Interviewer: The target is an aminotransferase class I/classII domain-containing protein from rosids, possibly just one domain of it.

Target sequence: MFIMVKLNLAMLEDINDDMDFCLKLAKEESVITLPGIAVGLKNWLRVTFAIESCFLQEVLGRVKAFCQRHAKKQ

Starting minibinder: QNIPGLEFEARYPLGDSSPAARARIRRNIRRTARRLRRELPGPRLLVPGPPPPPDEELSADEAVDALEDQYLADVDAYFNQ

Predicted starting complex, target first:
């Protein structure tokens, strides 16, 4: 099962586009994702879930922590 | 979910289903994978997807290969429906 995620970069600090999001996420959280521009969807992200996978719960937690760290404080 | 900067979408919005679009998308996936291989840090990467055997840390090359394969299969499945 696949979920596409739209990035609202206006709410994130120091993230310039979907590719930059993916690179920094991998560098900070060791989770690799493919930016949506690879499939023609600029500022989207593809995230795949196995519905019962505890592994993906850890991945989502890392993505959440990353986004919270980069959230604009204003 | 309540994650800042992310808006979840239940659909896979690839759009145009022509053979030319399929070929372009596959080419772009390969190009993006090459860029990721160049720019990603060393080992200890997790690839989201179908559950692997126990949580394995992958090198950047292995992780990008797995992602590339997943996305190419997804595109092919989308266009074969």
């Amino acid at each position: 099962m696949f979920i596409m995620v739209k990035l609202n970069l206006a709410m994130l600090e120091d993230i310039n586009d979907d590719m930059d999001f993916c690179l920094k996420l991998a560098k900070e959280e060791s989770v690799i994702t493919l930016p949506g521009i690879a499939v023609g969807l600029k500022n989207w992200l593809r995230v795949t879930f196995a519905i019962e996978s505890c592994f993906l719960q850890e991945v989502l937690g890392r993505v959440k922590a990353f986004c919270q760290r980069h959230a604009k404080k204003q | 979910q309540n994650i800042p900067g992310l808006e979840f979408e239940a659909r896979y919005p690839l759009g145009d289903s022509s053979p030319a679009a399929r070929a372009r998308i596959r080419r772009n996936i390969r190009r993006t994978a090459r860029r990721l291989r160049r720019e990603l840090p060393g080992p200890r990467l997790l690839v989201p997807g179908p559950p692997p055997p126990p949580d394995e840390e992958l090198s950047a090359d292995e992780a990008v290969d797995a992602l590339e394969d997943q996305y190419l299969a997804d595109v092919d499945a989308y266009f074969n429906q």

Designer: All structures and outcomes here come from computation, so they are plausible predictions that no measurement has confirmed.

Interviewer: What happens with binder glycine 49 to proline, in a loop, and aspartate 74 to asparagine, in helix 2?

Designer: Predicted affinity is about level, so the starting design remains the reference. Neutral Asn74 gives up a salt bridge to the target's Arg46 and contact with its Phe2, while Pro49 finds no lasting partner. The binder also shifts, and new contacts from helix 1 may compensate.

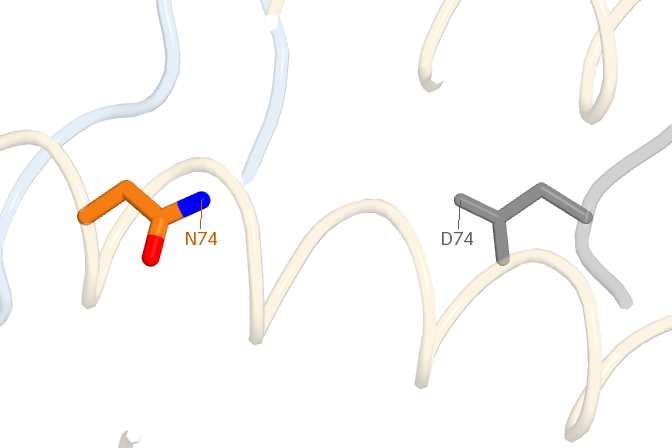
Aspartate 74 to asparagine, with the old binder overlaid on the new pose and no target residue near enough to draw; close-ups show old side chains gray, new ones orange and target residues blue. The close-ups each come from a single predicted structure, whose polar contacts are dashed; the text counts only contacts that most of the models share.

Interviewer: And leucine 6 to serine, in the binder's strand, with leucine 46 to phenylalanine, in a loop?

Designer: The pair is predicted to be harmful, and the mutant cannot be placed reliably. In the reference, Leu6 nestles against the target's Val5, Leu7, Phe21 and Cys67, and Leu46 against its Val31, Phe55 and Arg62. Serine may be too small and polar, or phenylalanine too bulky.

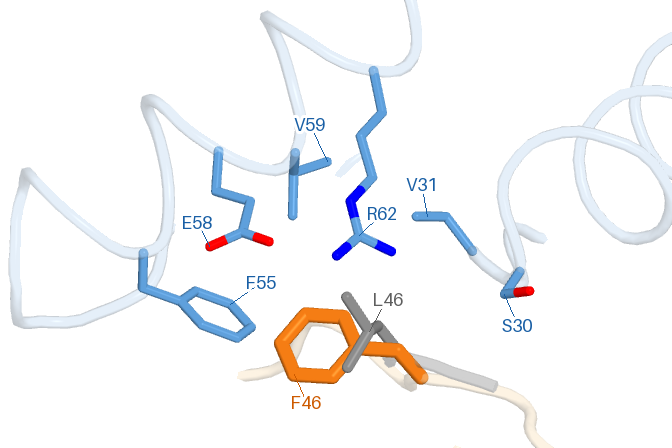
Leucine 46 to phenylalanine, with target Val31, Phe55 and Arg62.

Interviewer: What about proline 43 to leucine, in that same loop?

Designer: Predicted affinity increases, and this becomes the reference. Pro43 has no steady partner, whereas Leu43 reaches the target's Lys27. Binder Leu40 also moves against target Ala26 and Lys27, so a longer side chain and a freer backbone may help the loop settle.

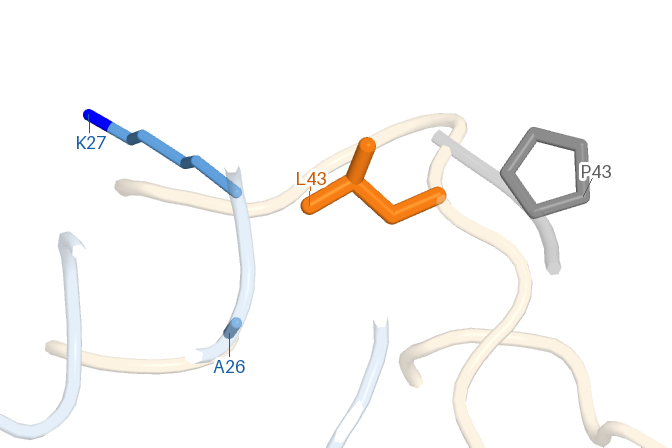
Proline 43 to leucine, with target Ala26 and Lys27.

Interviewer: How does glutamate 7 to methionine fare, in the strand?

Designer: It is predicted to be harmless, with no gain to carry forward. Both residues hydrogen-bond to the target's Lys6 backbone to backbone, which probably explains the tolerance.

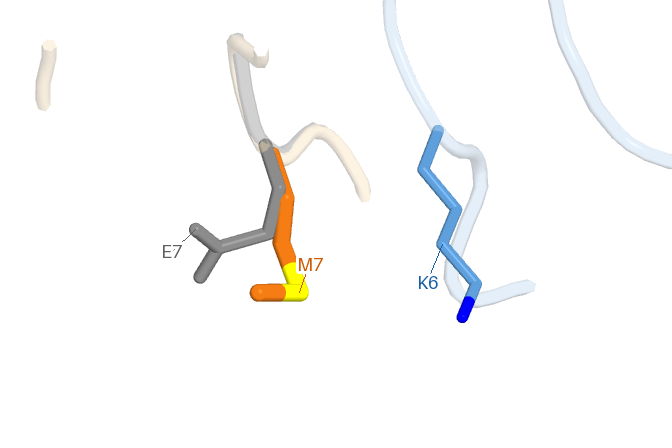
Glutamate 7 to methionine, with target Lys6.

Interviewer: Then glutamate 9 to tyrosine, in the strand, with arginine 11 to glutamate, in the following loop?

Designer: Together they are predicted to be helpful, and both enter the reference. Tyr9 keeps the backbone bond to target Met4 and the contact with Trp44, and its broad ring adds the target's Lys6. Arg11 only grazes Met4, and Glu11 has no stable contact. The ring is a plausible cause, but neither replacement is tested alone.

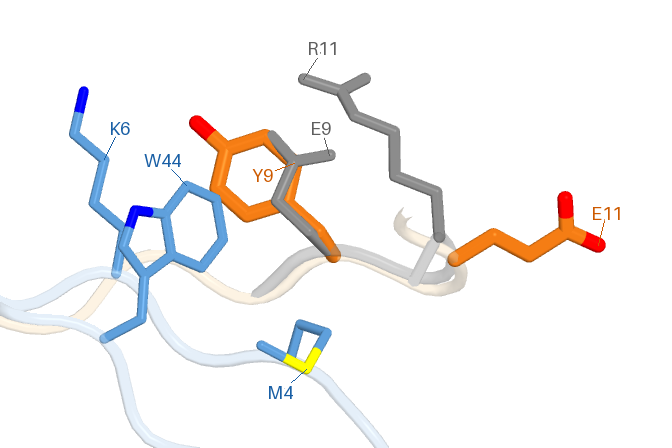
Glutamate 9 to tyrosine and arginine 11 to glutamate, with target Met4, Lys6 and Trp44.

Interviewer: What of isoleucine 3 to aspartate, in the opening loop, with glutamate 39 to valine, in helix 1?

Designer: Predicted affinity decreases, so both are dropped. Asp3 forms a salt bridge with the target's Lys64 but loses isoleucine's contact with its Cys67. Val39 still touches target Leu23. The bridge may not repay the lost nonpolar contact, though valine, which suits helices poorly, could also be responsible.

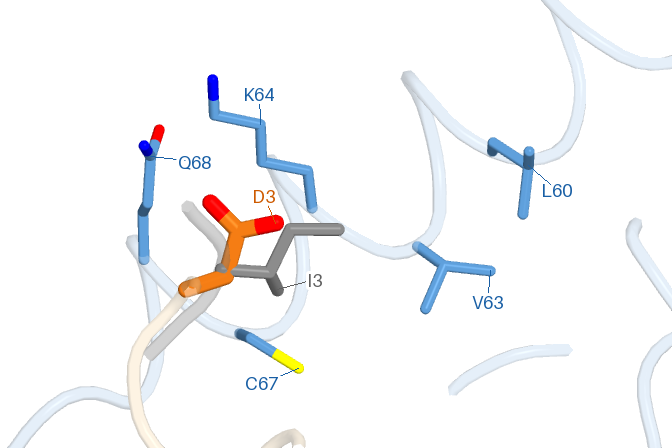
Isoleucine 3 to aspartate, with target Lys64 and Cys67.

Interviewer: And proline 50 to aspartate, in the long loop between the helices?

Designer: Predicted affinity hardly moves, and the reference stands. Asp50 retains contact with target Phe49, adds Ala50 and hydrogen-bonds to the backbone of Met1. Those extra contacts do not explain the flat result.

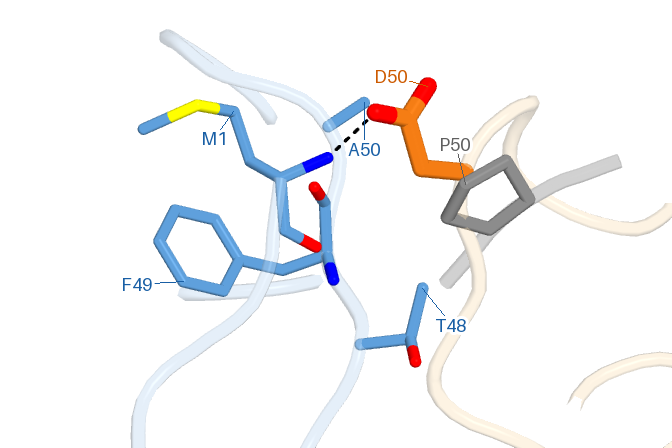
Proline 50 to aspartate, with target Met1, Phe49 and Ala50.

Interviewer: In that loop, what do leucine 43 to glutamate and glycine 49 to alanine do?

Designer: They are predicted to be harmless, but are not kept. Glu43 still lies against the target's Lys27, suggesting that leucine's greasiness is not essential. Ala49 loses glycine's backbone bond to target Thr48 and only brushes that region.

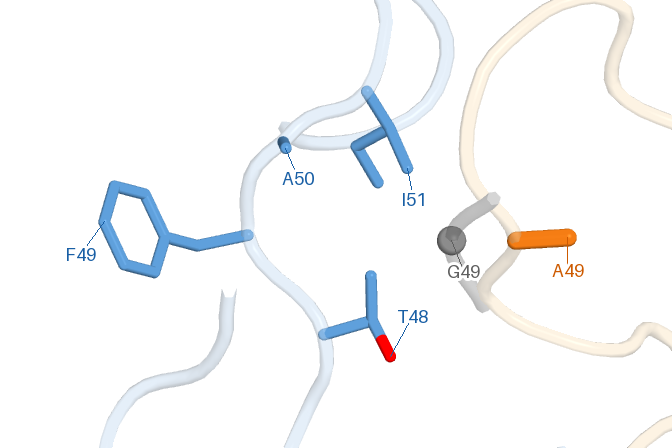
Glycine 49 to alanine, with target Thr48, Phe49, Ala50 and Ile51.

Interviewer: What about threonine 32 to leucine, in helix 1?

Designer: That replacement is predicted to be harmful and is discarded. Thr32 fits against the target's Leu34, Pro35 and Ala38, while Leu32 retains only Ala38. This spot seems to prefer a compact side chain.

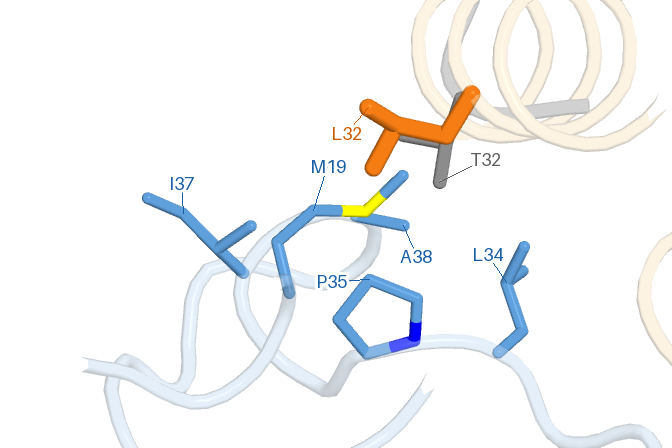
Threonine 32 to leucine, with target Leu34, Pro35 and Ala38.

Interviewer: Suppose the loop replacements are isoleucine 3 to tryptophan and leucine 43 to glutamate?

Designer: Predicted affinity is essentially unchanged, as is the reference. Trp3 keeps target Lys64 and trades Cys67 for Leu60 and Val63, apparently an even exchange of nonpolar surface. Glu43 again touches the target's Lys27.

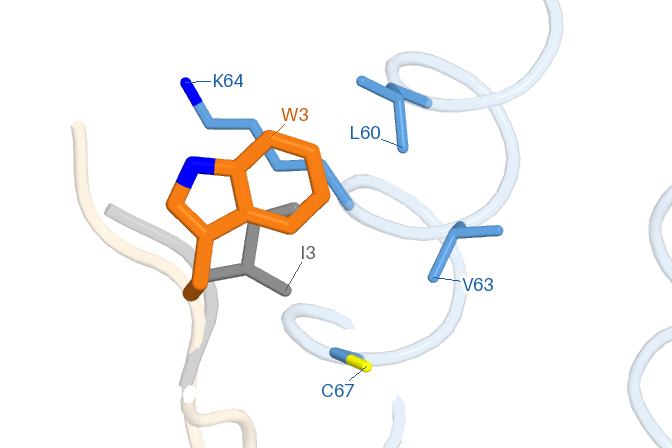
Isoleucine 3 to tryptophan, with target Leu60, Val63, Lys64 and Cys67.

Interviewer: And leucine 45 to glutamate, in the long loop?

Designer: Predicted affinity decreases sharply, and no dependable pose emerges, so leucine stays. It rests on the target's Ala26, Ser30 and Ile32. Burying a charge against that largely nonpolar patch is probably costly.

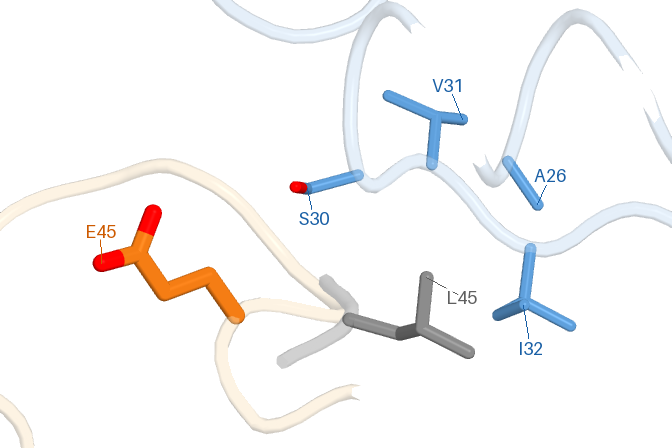
Leucine 45 to glutamate, with target Ala26, Ser30 and Ile32.

Interviewer: How about glutamate 7 to lysine, in the strand, with isoleucine 29 to glutamine, in helix 1?

Designer: This mutant is predicted to be very harmful and is set aside. Lys7 preserves the backbone bond to target Lys6, but Gln29 scarcely reaches the target's Ala38 and loses Val39, both of which isoleucine covers. Binder Glu57 also loses its salt bridge to target Arg62. Weaker packing is one candidate cause; placing a positive charge near Lys6 is another.

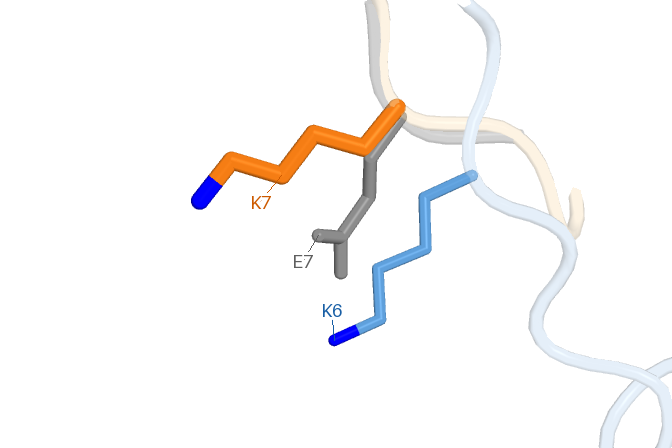
Glutamate 7 to lysine, with target Lys6.

Interviewer: What does leucine 6 to glutamine do in the strand?

Designer: Predicted affinity decreases, so the reference keeps leucine. Gln6 leaves the target's Val5, Phe21 and Cys67 for Leu7 and Asn8, hydrogen-bonding to the Asn8 backbone, while binder Gly5 loses its own bond there. As with the serine mutant, a polar residue seems ill suited to this hydrophobic site.

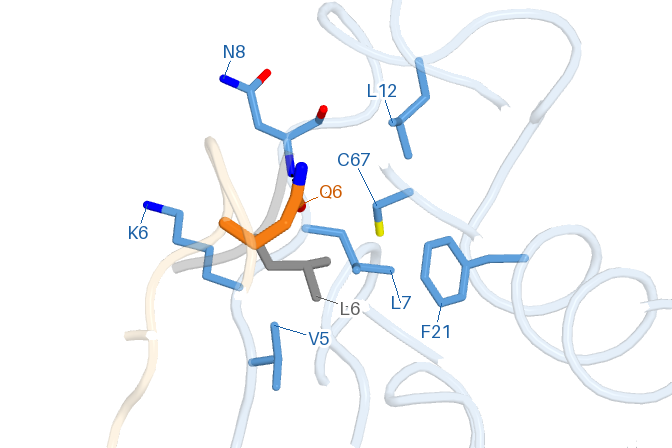
Leucine 6 to glutamine, with target Val5, Leu7, Asn8, Phe21 and Cys67.

Interviewer: And proline 4 to valine, in the opening loop, with leucine 67 to asparagine, in helix 2?

Designer: The predicted harm is large, with no trustworthy placement, and neither is kept. In the reference, Pro4 touches target Cys67, Gln68 and Ala71, while binder Leu67 covers target Ile32, Thr33 and Leu34. Asparagine would cover that strip poorly, but the effects cannot be separated.

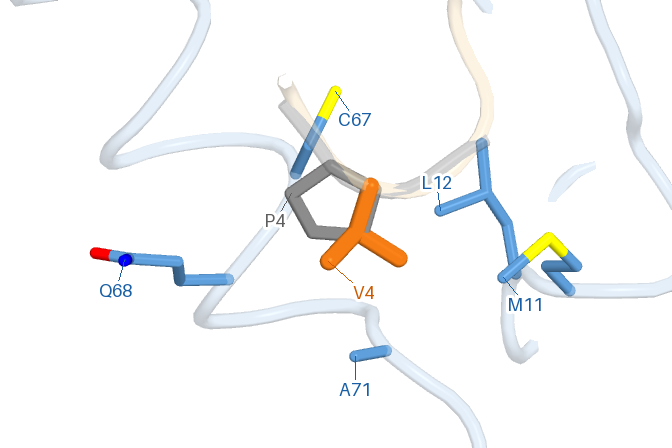
Proline 4 to valine, with target Cys67, Gln68 and Ala71.

Interviewer: What about leucine 40 to phenylalanine, just past helix 1?

Designer: It is predicted to be harmful, leaving the reference intact. Phe40 keeps the target's Leu23, Ala26 and Lys27 and adds Ile32, but binder Leu36 loses target Met19 and Ile32. The larger ring may crowd out its neighbor.

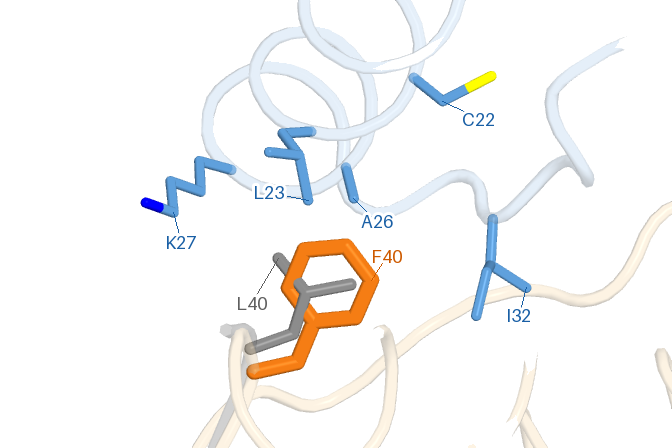
Leucine 40 to phenylalanine, with target Leu23, Ala26, Lys27 and Ile32.

Interviewer: And proline 4 to isoleucine, in the opening loop, with tyrosine 71 to glutamine, in helix 2?

Designer: Predicted affinity increases, and both join the reference. Ile4 keeps target Cys67 and Ala71 and exchanges Gln68 for nonpolar Met11. Gln71 retains target Leu34 and the bond to the Arg46 backbone. It loses the bond to target Val47, but gains Phe2 and a hydrogen bond to the Arg46 side chain. Either replacement could drive the gain.

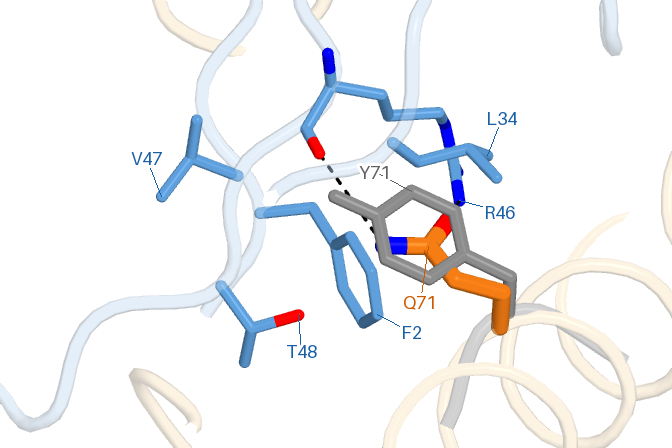
Tyrosine 71 to glutamine, with target Phe2, Leu34, Arg46 and Val47.

Interviewer: Which design is best overall?

Designer: That last mutant, with predicted affinity far above the start and a confidently modelled interface. It carries Ile4, Tyr9, Glu11, Leu43 and Gln71.

Final sequence: QNIIGLEFYAEYPLGDSSPAARARIRRNIRRTARRLRRELPGLRLLVPGPPPPPDEELSADEAVDALEDQQLADVDAYFNQ

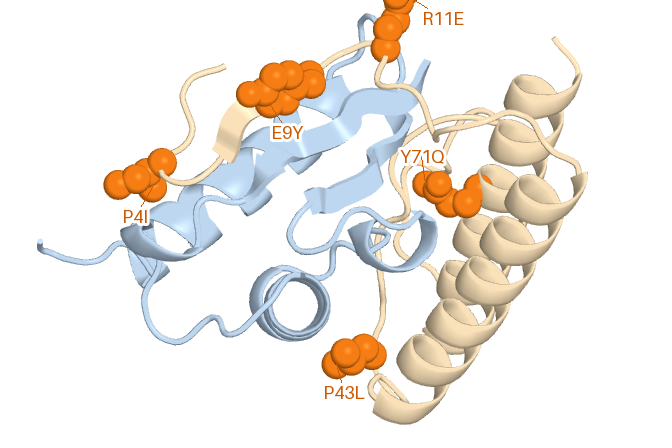
The final complex, with the target pale blue, the binder pale orange and side chains that differ from the start as orange spheres.

Interviewer: So what does this target want from a binder?

Designer: The predictions favor backbone pairing, from binder positions 5, 7 and 9 to target Asn8, Lys6 and Met4, and from Leu46 to target Ser30 and Ile32. Around it they favor fitted hydrophobic side chains: leucine at 6 and 45, compact threonine at 32, and leucine rather than phenylalanine at 40. Nonpolar residues at 3, 29 and 67 also look preferable, on evidence from paired replacements. The same caveat applies to Ile4, aromatic Tyr9 and hydrogen-bonding Gln71. Position 43 accepts leucine or glutamate against target Lys27.

They disfavor polar groups on the hydrophobic patches and extra bulk at 32 or 40. A new salt bridge or hydrogen bond does not by itself ensure higher predicted affinity.